Biochemist: The target is a bacterial antibiotic biosynthesis monooxygenase family protein: MASQIYRVDKFIVPAAAQQEFLARVRSTHALLRSLPGCTQELVLEQTSGPGSYNYVTVLGWADLASIEAAKIAARTLHAQTDFHPQEMFNRLGIQADLGNYQALELSV

The starting nanobody, numbered sequentially, is: QLQLVESGGGLVQAGGSMRLSCAASGSFDNYWSGWHRQAPGKQRELVAAILLGETAYDDSVKGRFTISRDNTKNTVYLQMNSLKVEDTAVYYCARGRIVVGGKTYWGQGTQVTVSS

Here is the predicted structure of the unmutated complex.
């Protein structure tokens, strides 16, 4: 059984950028959650606490091959729609911390 | 509309080779294509995927399996070399458009059995 793998992206999104940012998250995630290897999809907004990131997105994947296929698919969608994530981040002042994580089984 | 027909499965001895084919009805520009497999009692897993010449492989098949496509025949292939008993599974072809809310299309599956 392959370990669960999660792509967790954390963002600092200025208030003026939120609608455009969330529209792009919505469209990209709609593609990605339709892919066979996607096991979970969450878009989280900070409600409290001292952390700097006000949005976190989570995509669960069955294995590393599925993540690589997802990267290719996302880049293709973005090219088809003339969307350049780094351009949006730079223009709107969005900061991002991107990473892949493996689920740990911690004993009872 | 999109119909996927797998072929090429069967019985093969360990160390052998086999080529699976997945033909699609109609054009499939801007489709990702992939092969998945499911062994008894296990979850279906991605074996290989291809889109616009880029490929992704499960680590267990890297160097042994090759995914490729022939756009003139609307067909995607999985060349499987150095087969192991652990490769025994039902292999499914999958394709999906790269669009918002895209749907995945699956073939009916073809059995691959690797005997020792």
């Amino acid at each position: 059984m392959a370990s669960q793998i999660y792509r967790v992206d954390k963002f600092i999104v200025p208030a003026a950028a939120q609608q455009e940012f969330l529209a792009r998250v919505r469209s990209t995630h709609a593609l990605l959650r339709s892919l066979p290897g996607c096991t979970q999809e969450l878009v989280l907004e900070q409600t409290s606490g001292p952390g700097s990131y006000n949005y976190v997105t989570v995509l669960g994947w069955a294995d590393l091959a599925s993540i690589e296929a997802a990267k290719i698919a996302a880049r293709t969608l973005h090219a088809q729609t003339d969307f350049h994530p780094q351009e949006m981040f730079n223009r709107l002042g969005i900061q991002a911390d991107l990473g892949n994580y493996q689920a740990l089984e911690l004993s009872v | 509309q999109l119909q996927l027909v797998e072929s090429g499965g069967g019985l093969v001895q360990a160390g052998g080779s086999m080529r699976l084919s997945c033909a699609a009805s109609g054009s499939f520009d801007n489709y990702w294509s992939g092969w998945h497999r499911q062994a008894p009692g296990k979850q279906r897993e991605l074996v290989a995927a291809i889109l616009l010449g880029e490929t992704a492989y499960d680590d267990s098949v890297k160097g042994r399996f090759t995914i490729s496509r022939d756009n003139t025949k609307n067909t995607v292939y999985l060349q499987m070399n150095s087969l192991k008993v652990e490769d025994t599974a039902v292999y499914y072809c999958a394709r999906g458009r790269i669009v918002v809310g895209g749907k995945t299309y699956w073939g009916q599956g073809t059995q691959v059995t690797v005997s020792s």

Structural biologist: Every structure and mutational effect here is inferred from predictions, not measured.

Biochemist: How would mutating the nanobody's Trp32 to Arg, Asp58 to Lys and Ile98 to Leu change engagement?

Structural biologist: Predicted engagement is about unchanged, so the starting design remains the incumbent. Lys58 might relieve repulsion from target Asp63, but the variant cannot be placed reliably enough to tell.

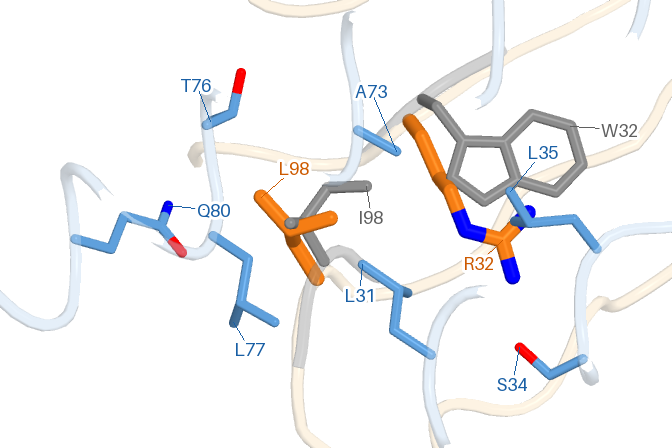
Ile98 to Leu and Trp32 to Arg, old side chains gray and new orange, with target residues including Leu31, Leu35 and Leu77 in blue. The close-ups each come from a single predicted structure, whose polar contacts are dashed; some don't hold up in repeat predictions, and the text doesn't count them.

Biochemist: Does Ser33 to Met, in CDR1, improve complementarity?

Structural biologist: No, predicted binding worsens. Ser33 has no stable target contact and the variant's placement is uncertain, so contacts offer no explanation.

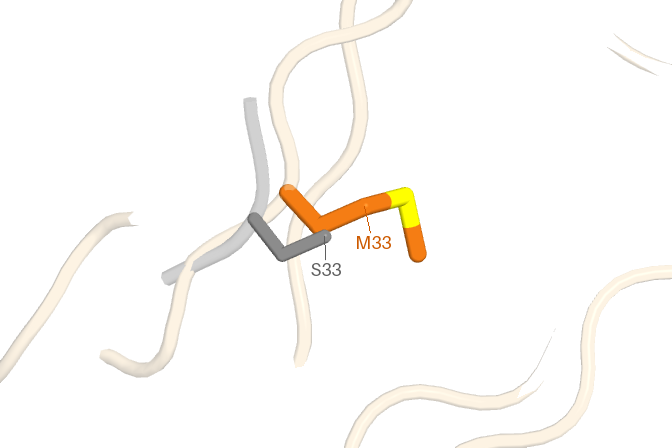
Ser33 to Met, with no target residue close enough to draw.

Biochemist: How do Ala49 to His, Ala56 to Arg and Val99 to Trp affect the favourability of binding?

Structural biologist: It is predicted to fall. Ala56 sits against target Glu68 and Ala69, while the other two only graze the surface. Larger residues may crowd the interface, though their arrangement is unresolved.

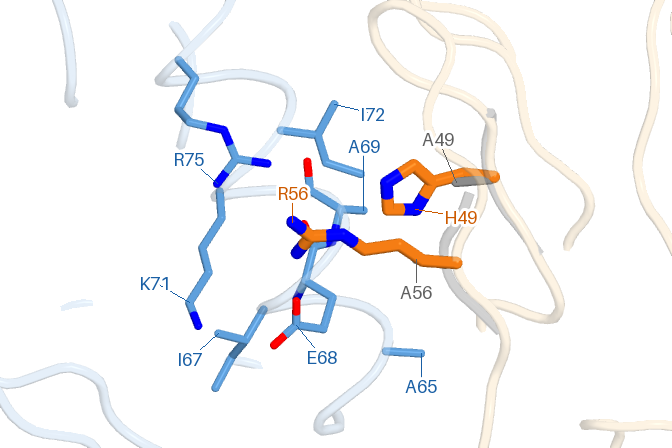
Ala56 to Arg and Ala49 to His, overlaid on the incumbent's pose near target Glu68 and Ala69.

Biochemist: What happens to engagement with Glu54 to Asp, Ile98 to Ser and Val100 to Tyr?

Structural biologist: Modelled engagement weakens. Glu54 forms a salt bridge with target Arg75, Ile98 covers a largely hydrophobic patch, and Val100 meets target Ser27. Any of these could suffer, but no dependable structure emerges.

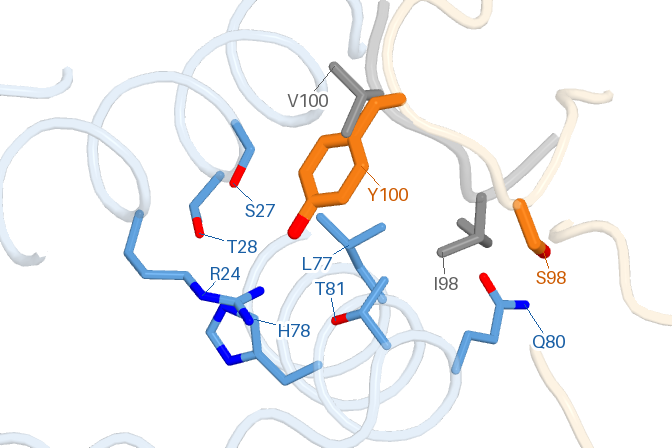
Ile98 to Ser and Val100 to Tyr, overlaid on the incumbent's pose near target Ser27 and Leu77.

Biochemist: Do Ala56 to Asn, Gly101 to Leu and Gly102 to Ile improve the fit?

Structural biologist: No, computed binding worsens. Gly102's backbone hydrogen-bonds to target Ser34, and bulky replacements for both glycines might distort CDR3, although the new geometry is uncertain.

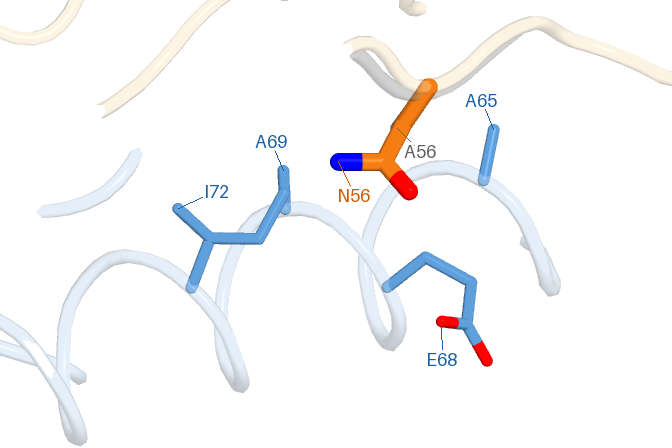
Ala56 to Asn, overlaid on the incumbent's pose near target Glu68 and Ala69.

Biochemist: How does Gly96 to Val, in CDR3, affect favourability?

Structural biologist: It rises greatly in the prediction, making this the incumbent. Glycine has no steady contact, whereas valine rests on target Leu35, probably burying exposed hydrophobic surface. Binder Asn30 also gains a hydrogen bond to target Gln80, and binder Trp32 reaches target Ala69.

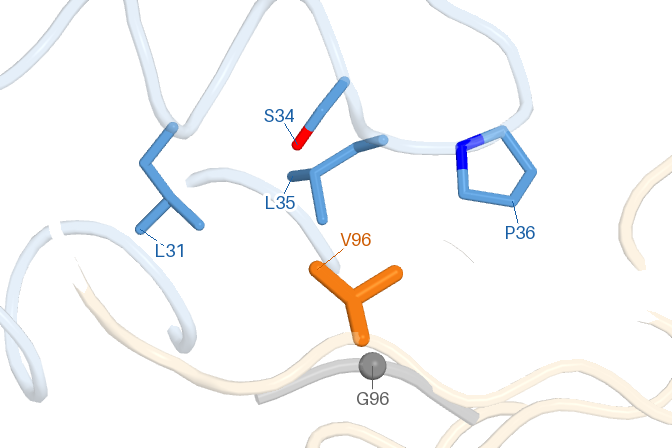
Gly96 to Val beside target Leu35 and Pro36.

Biochemist: How would Trp32 to Arg, Leu52 to His and Val100 to Ile change engagement?

Structural biologist: Predicted engagement weakens sharply, leaving no trustworthy placement. Trp32 lies against target Leu35, Pro36 and Ala69, a nonpolar surface that may suit arginine poorly, but this round doesn't isolate that mutation.

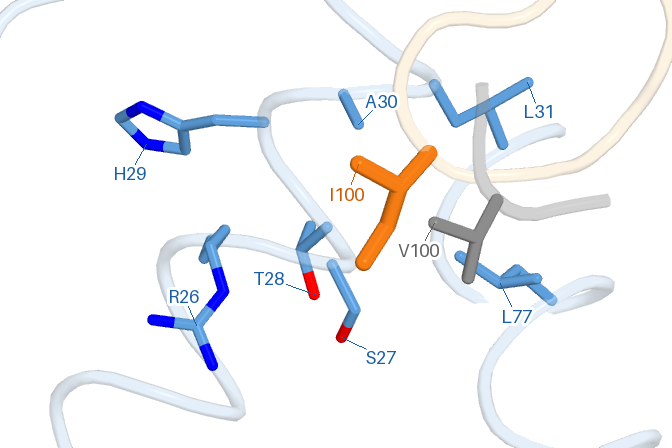
Val100 to Ile, overlaid on the incumbent's pose near target Ser27 and Leu77.

Biochemist: Do Leu52 to Ile, Asp58 to Tyr and Gly102 to Thr improve complementarity?

Structural biologist: No, modelled binding worsens. Residue 52 still brushes target Thr76, Tyr58 replaces repulsion with packing at target Asp63, and Thr102 keeps its backbone hydrogen bond while reaching target Leu31. These contacts don't explain the loss.

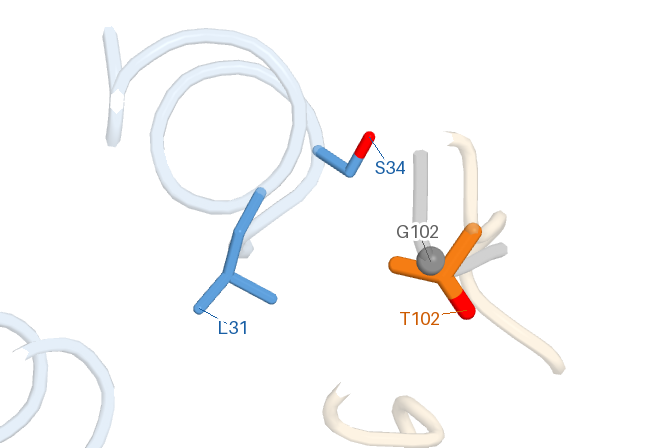
Gly102 to Thr beside target Leu31 and Ser34.

Biochemist: What does Ile98 to Thr, in CDR3, do to favourability?

Structural biologist: It goes down in the prediction. Isoleucine nestles among target Leu31, Ala73, Thr76 and Leu77, all in helices. Threonine only skims this patch, probably being too small and polar, and binder Asn30 loses its hydrogen bond.

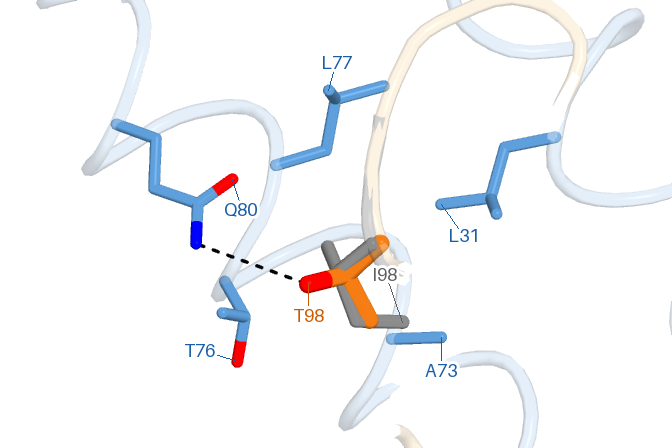
Ile98 to Thr among target Leu31, Thr76 and Leu77.

Biochemist: How would Asn30 to Arg, in CDR1, change engagement?

Structural biologist: Predicted engagement stays about level, so the incumbent stands. Packing against target Gln80 replaces the hydrogen bond to it, apparently an even trade.

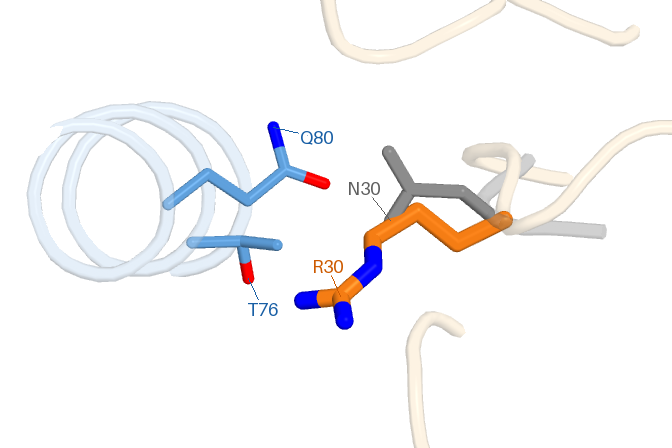
Asn30 to Arg near target Thr76 and Gln80.

Biochemist: Does Asn30 to Leu improve the fit?

Structural biologist: No, computed binding is essentially unchanged, and Asn30 stays. Leucine leans on target Thr76 and Gln80, while binder Leu46 picks up target Ser66. The hydrogen bond again seems replaceable.

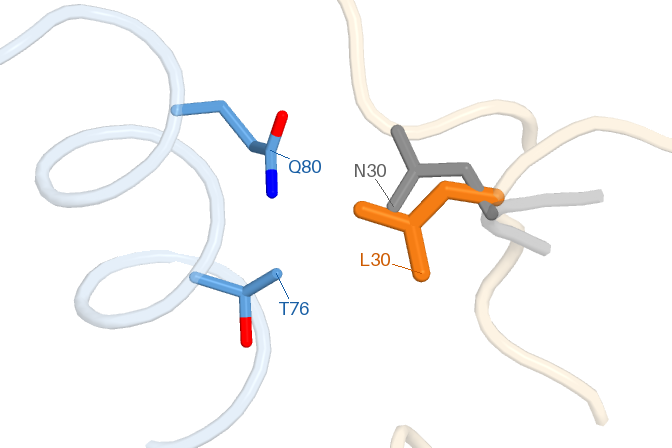
Asn30 to Leu near target Thr76 and Gln80.

Biochemist: How is favourability affected by Val100 to Pro, in CDR3?

Structural biologist: It is predicted to rise, and this becomes the incumbent. Proline keeps the contact with target Ser27 and adds target Leu77. Binder Gly101 gains a backbone-to-backbone hydrogen bond with target Ala30, and binder Leu46 meets target Ser66. Proline's ring may hold the loop in a suitable shape.

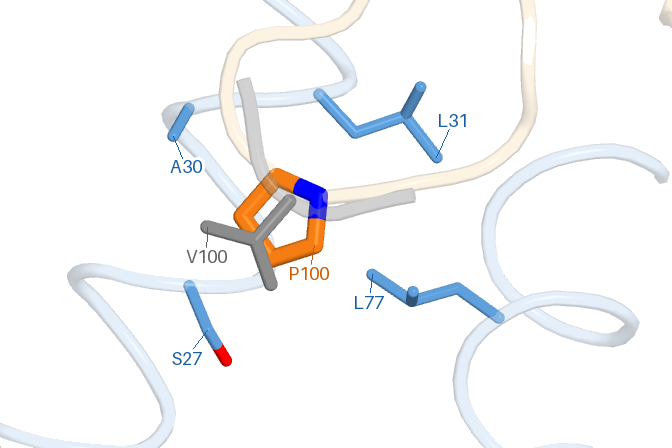
Val100 to Pro with target Ser27, Ala30 and Leu77.

Biochemist: What happens to engagement with Ala56 to His, Ala94 to Trp and Pro100 to Gln?

Structural biologist: Modelled engagement is far weaker, with no reliable arrangement. Losing proline could loosen CDR3, while enlarging the alanines could crowd target Glu68, Ala69 or Pro36. These effects can't be separated.

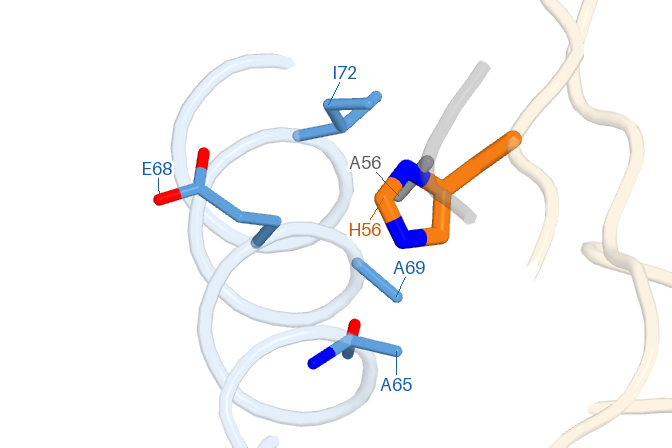
Ala56 to His near target Glu68 and Ala69.

Biochemist: Do Trp32 to Tyr, Gly102 to Ala and Thr104 to Pro improve complementarity?

Structural biologist: Yes, predicted binding improves, and all three carry forward. Tyr32 retains target Leu35 and Pro36 but loses Ala69, and Ala102 keeps the backbone bond to target Ser34. Pro104 gives up threonine's hydrogen bond to target Ser34 and its contact with Pro36, while binder Leu46 leaves target Ser66. The contacts leave this gain unexplained.

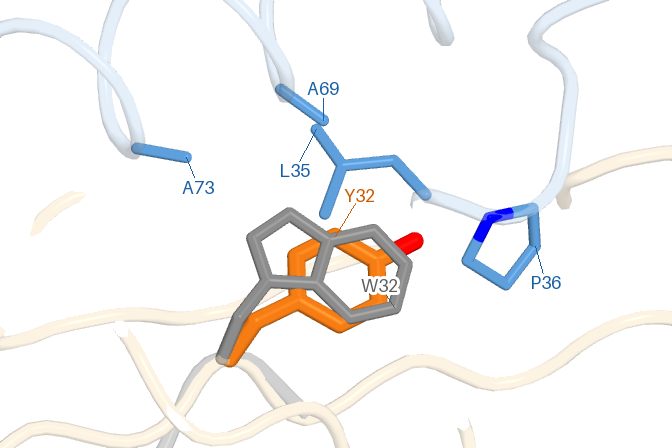
Trp32 to Tyr with target Leu35, Pro36 and Ala69.

Biochemist: How do Phe28 to Val, Leu52 to Asn and Gly53 to Asp affect favourability?

Structural biologist: Computed favourability goes up, giving a new incumbent. In CDR2, Asn52 hydrogen-bonds to target Thr76, which leucine only brushes, and binder Asn30 bonds to target Gln80 again. A polar partner plausibly suits threonine's hydroxyl, though residues 28 and 53 could contribute without steady contacts.

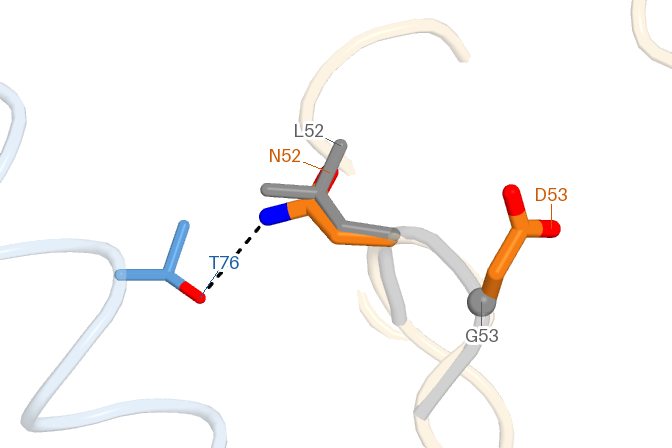
Leu52 to Asn and Gly53 to Asp near target Thr76.

Biochemist: How would Ile98 to Ser alone change engagement?

Structural biologist: Predicted engagement weakens greatly, and the binder's position becomes uncertain. As with threonine, a small polar residue probably cannot replace isoleucine against target Leu31 and Leu77.

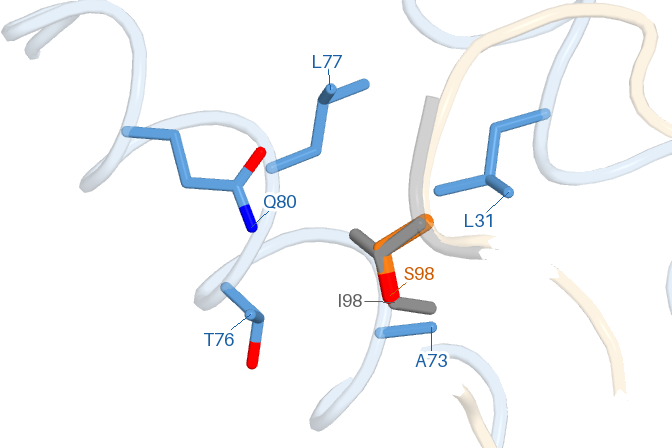
Ile98 to Ser, overlaid on the incumbent's pose near target Leu31, Ala73 and Leu77.

Biochemist: Does Pro100 to Leu improve the fit?

Structural biologist: No, modelled binding is far worse. Leucine retains target Ser27 but loses Leu77, and binder Gly101's bond to target Ala30 disappears. That suggests loop shape matters more here than hydrophobicity.

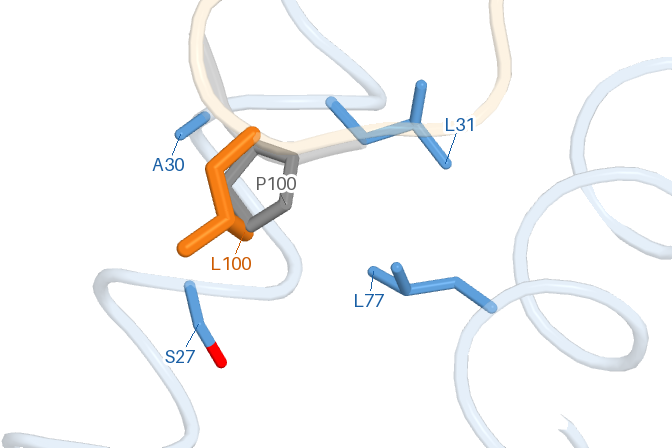
Pro100 to Leu with target Ser27, Ala30 and Leu77.

Biochemist: Which design comes out best overall?

Structural biologist: The incumbent from the round that introduces Asn52, which has a confidently modelled interface and is predicted to bind far better than the start: QLQLVESGGGLVQAGGSMRLSCAASGSVDNYYSGWHRQAPGKQRELVAAILNDETAYDDSVKGRFTISRDNTKNTVYLQMNSLKVEDTAVYYCARVRIVPGAKPYWGQGTQVTVSS

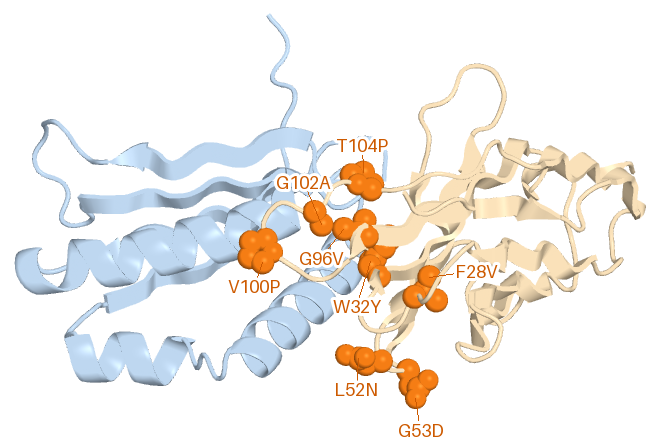
The final complex, target pale blue and binder pale orange, with side chains that differ from the start as orange spheres.

Biochemist: What does this target want from a binder?

Structural biologist: The predictions favour a hydrophobic, well-shaped CDR3. Single mutations support Val96 against target Leu35, Ile98 against target Leu31, Ala73, Thr76 and Leu77, and Pro100 against target Ser27 and Leu77. Small residues at binder positions 101 and 102 supply backbone hydrogen bonds to target Ala30 and Ser34.

With less direct evidence, they favour an aromatic residue at 32 over target Leu35 and Pro36, Asn52 beside target Thr76, Glu54 paired with target Arg75, and a small residue at 56. Binder position 30 tolerates varied chemistry.

They disfavour small polar residues at 98, replacing Pro100, and the combinations that enlarge Ala56. Extra contacts alone don't guarantee better predicted binding.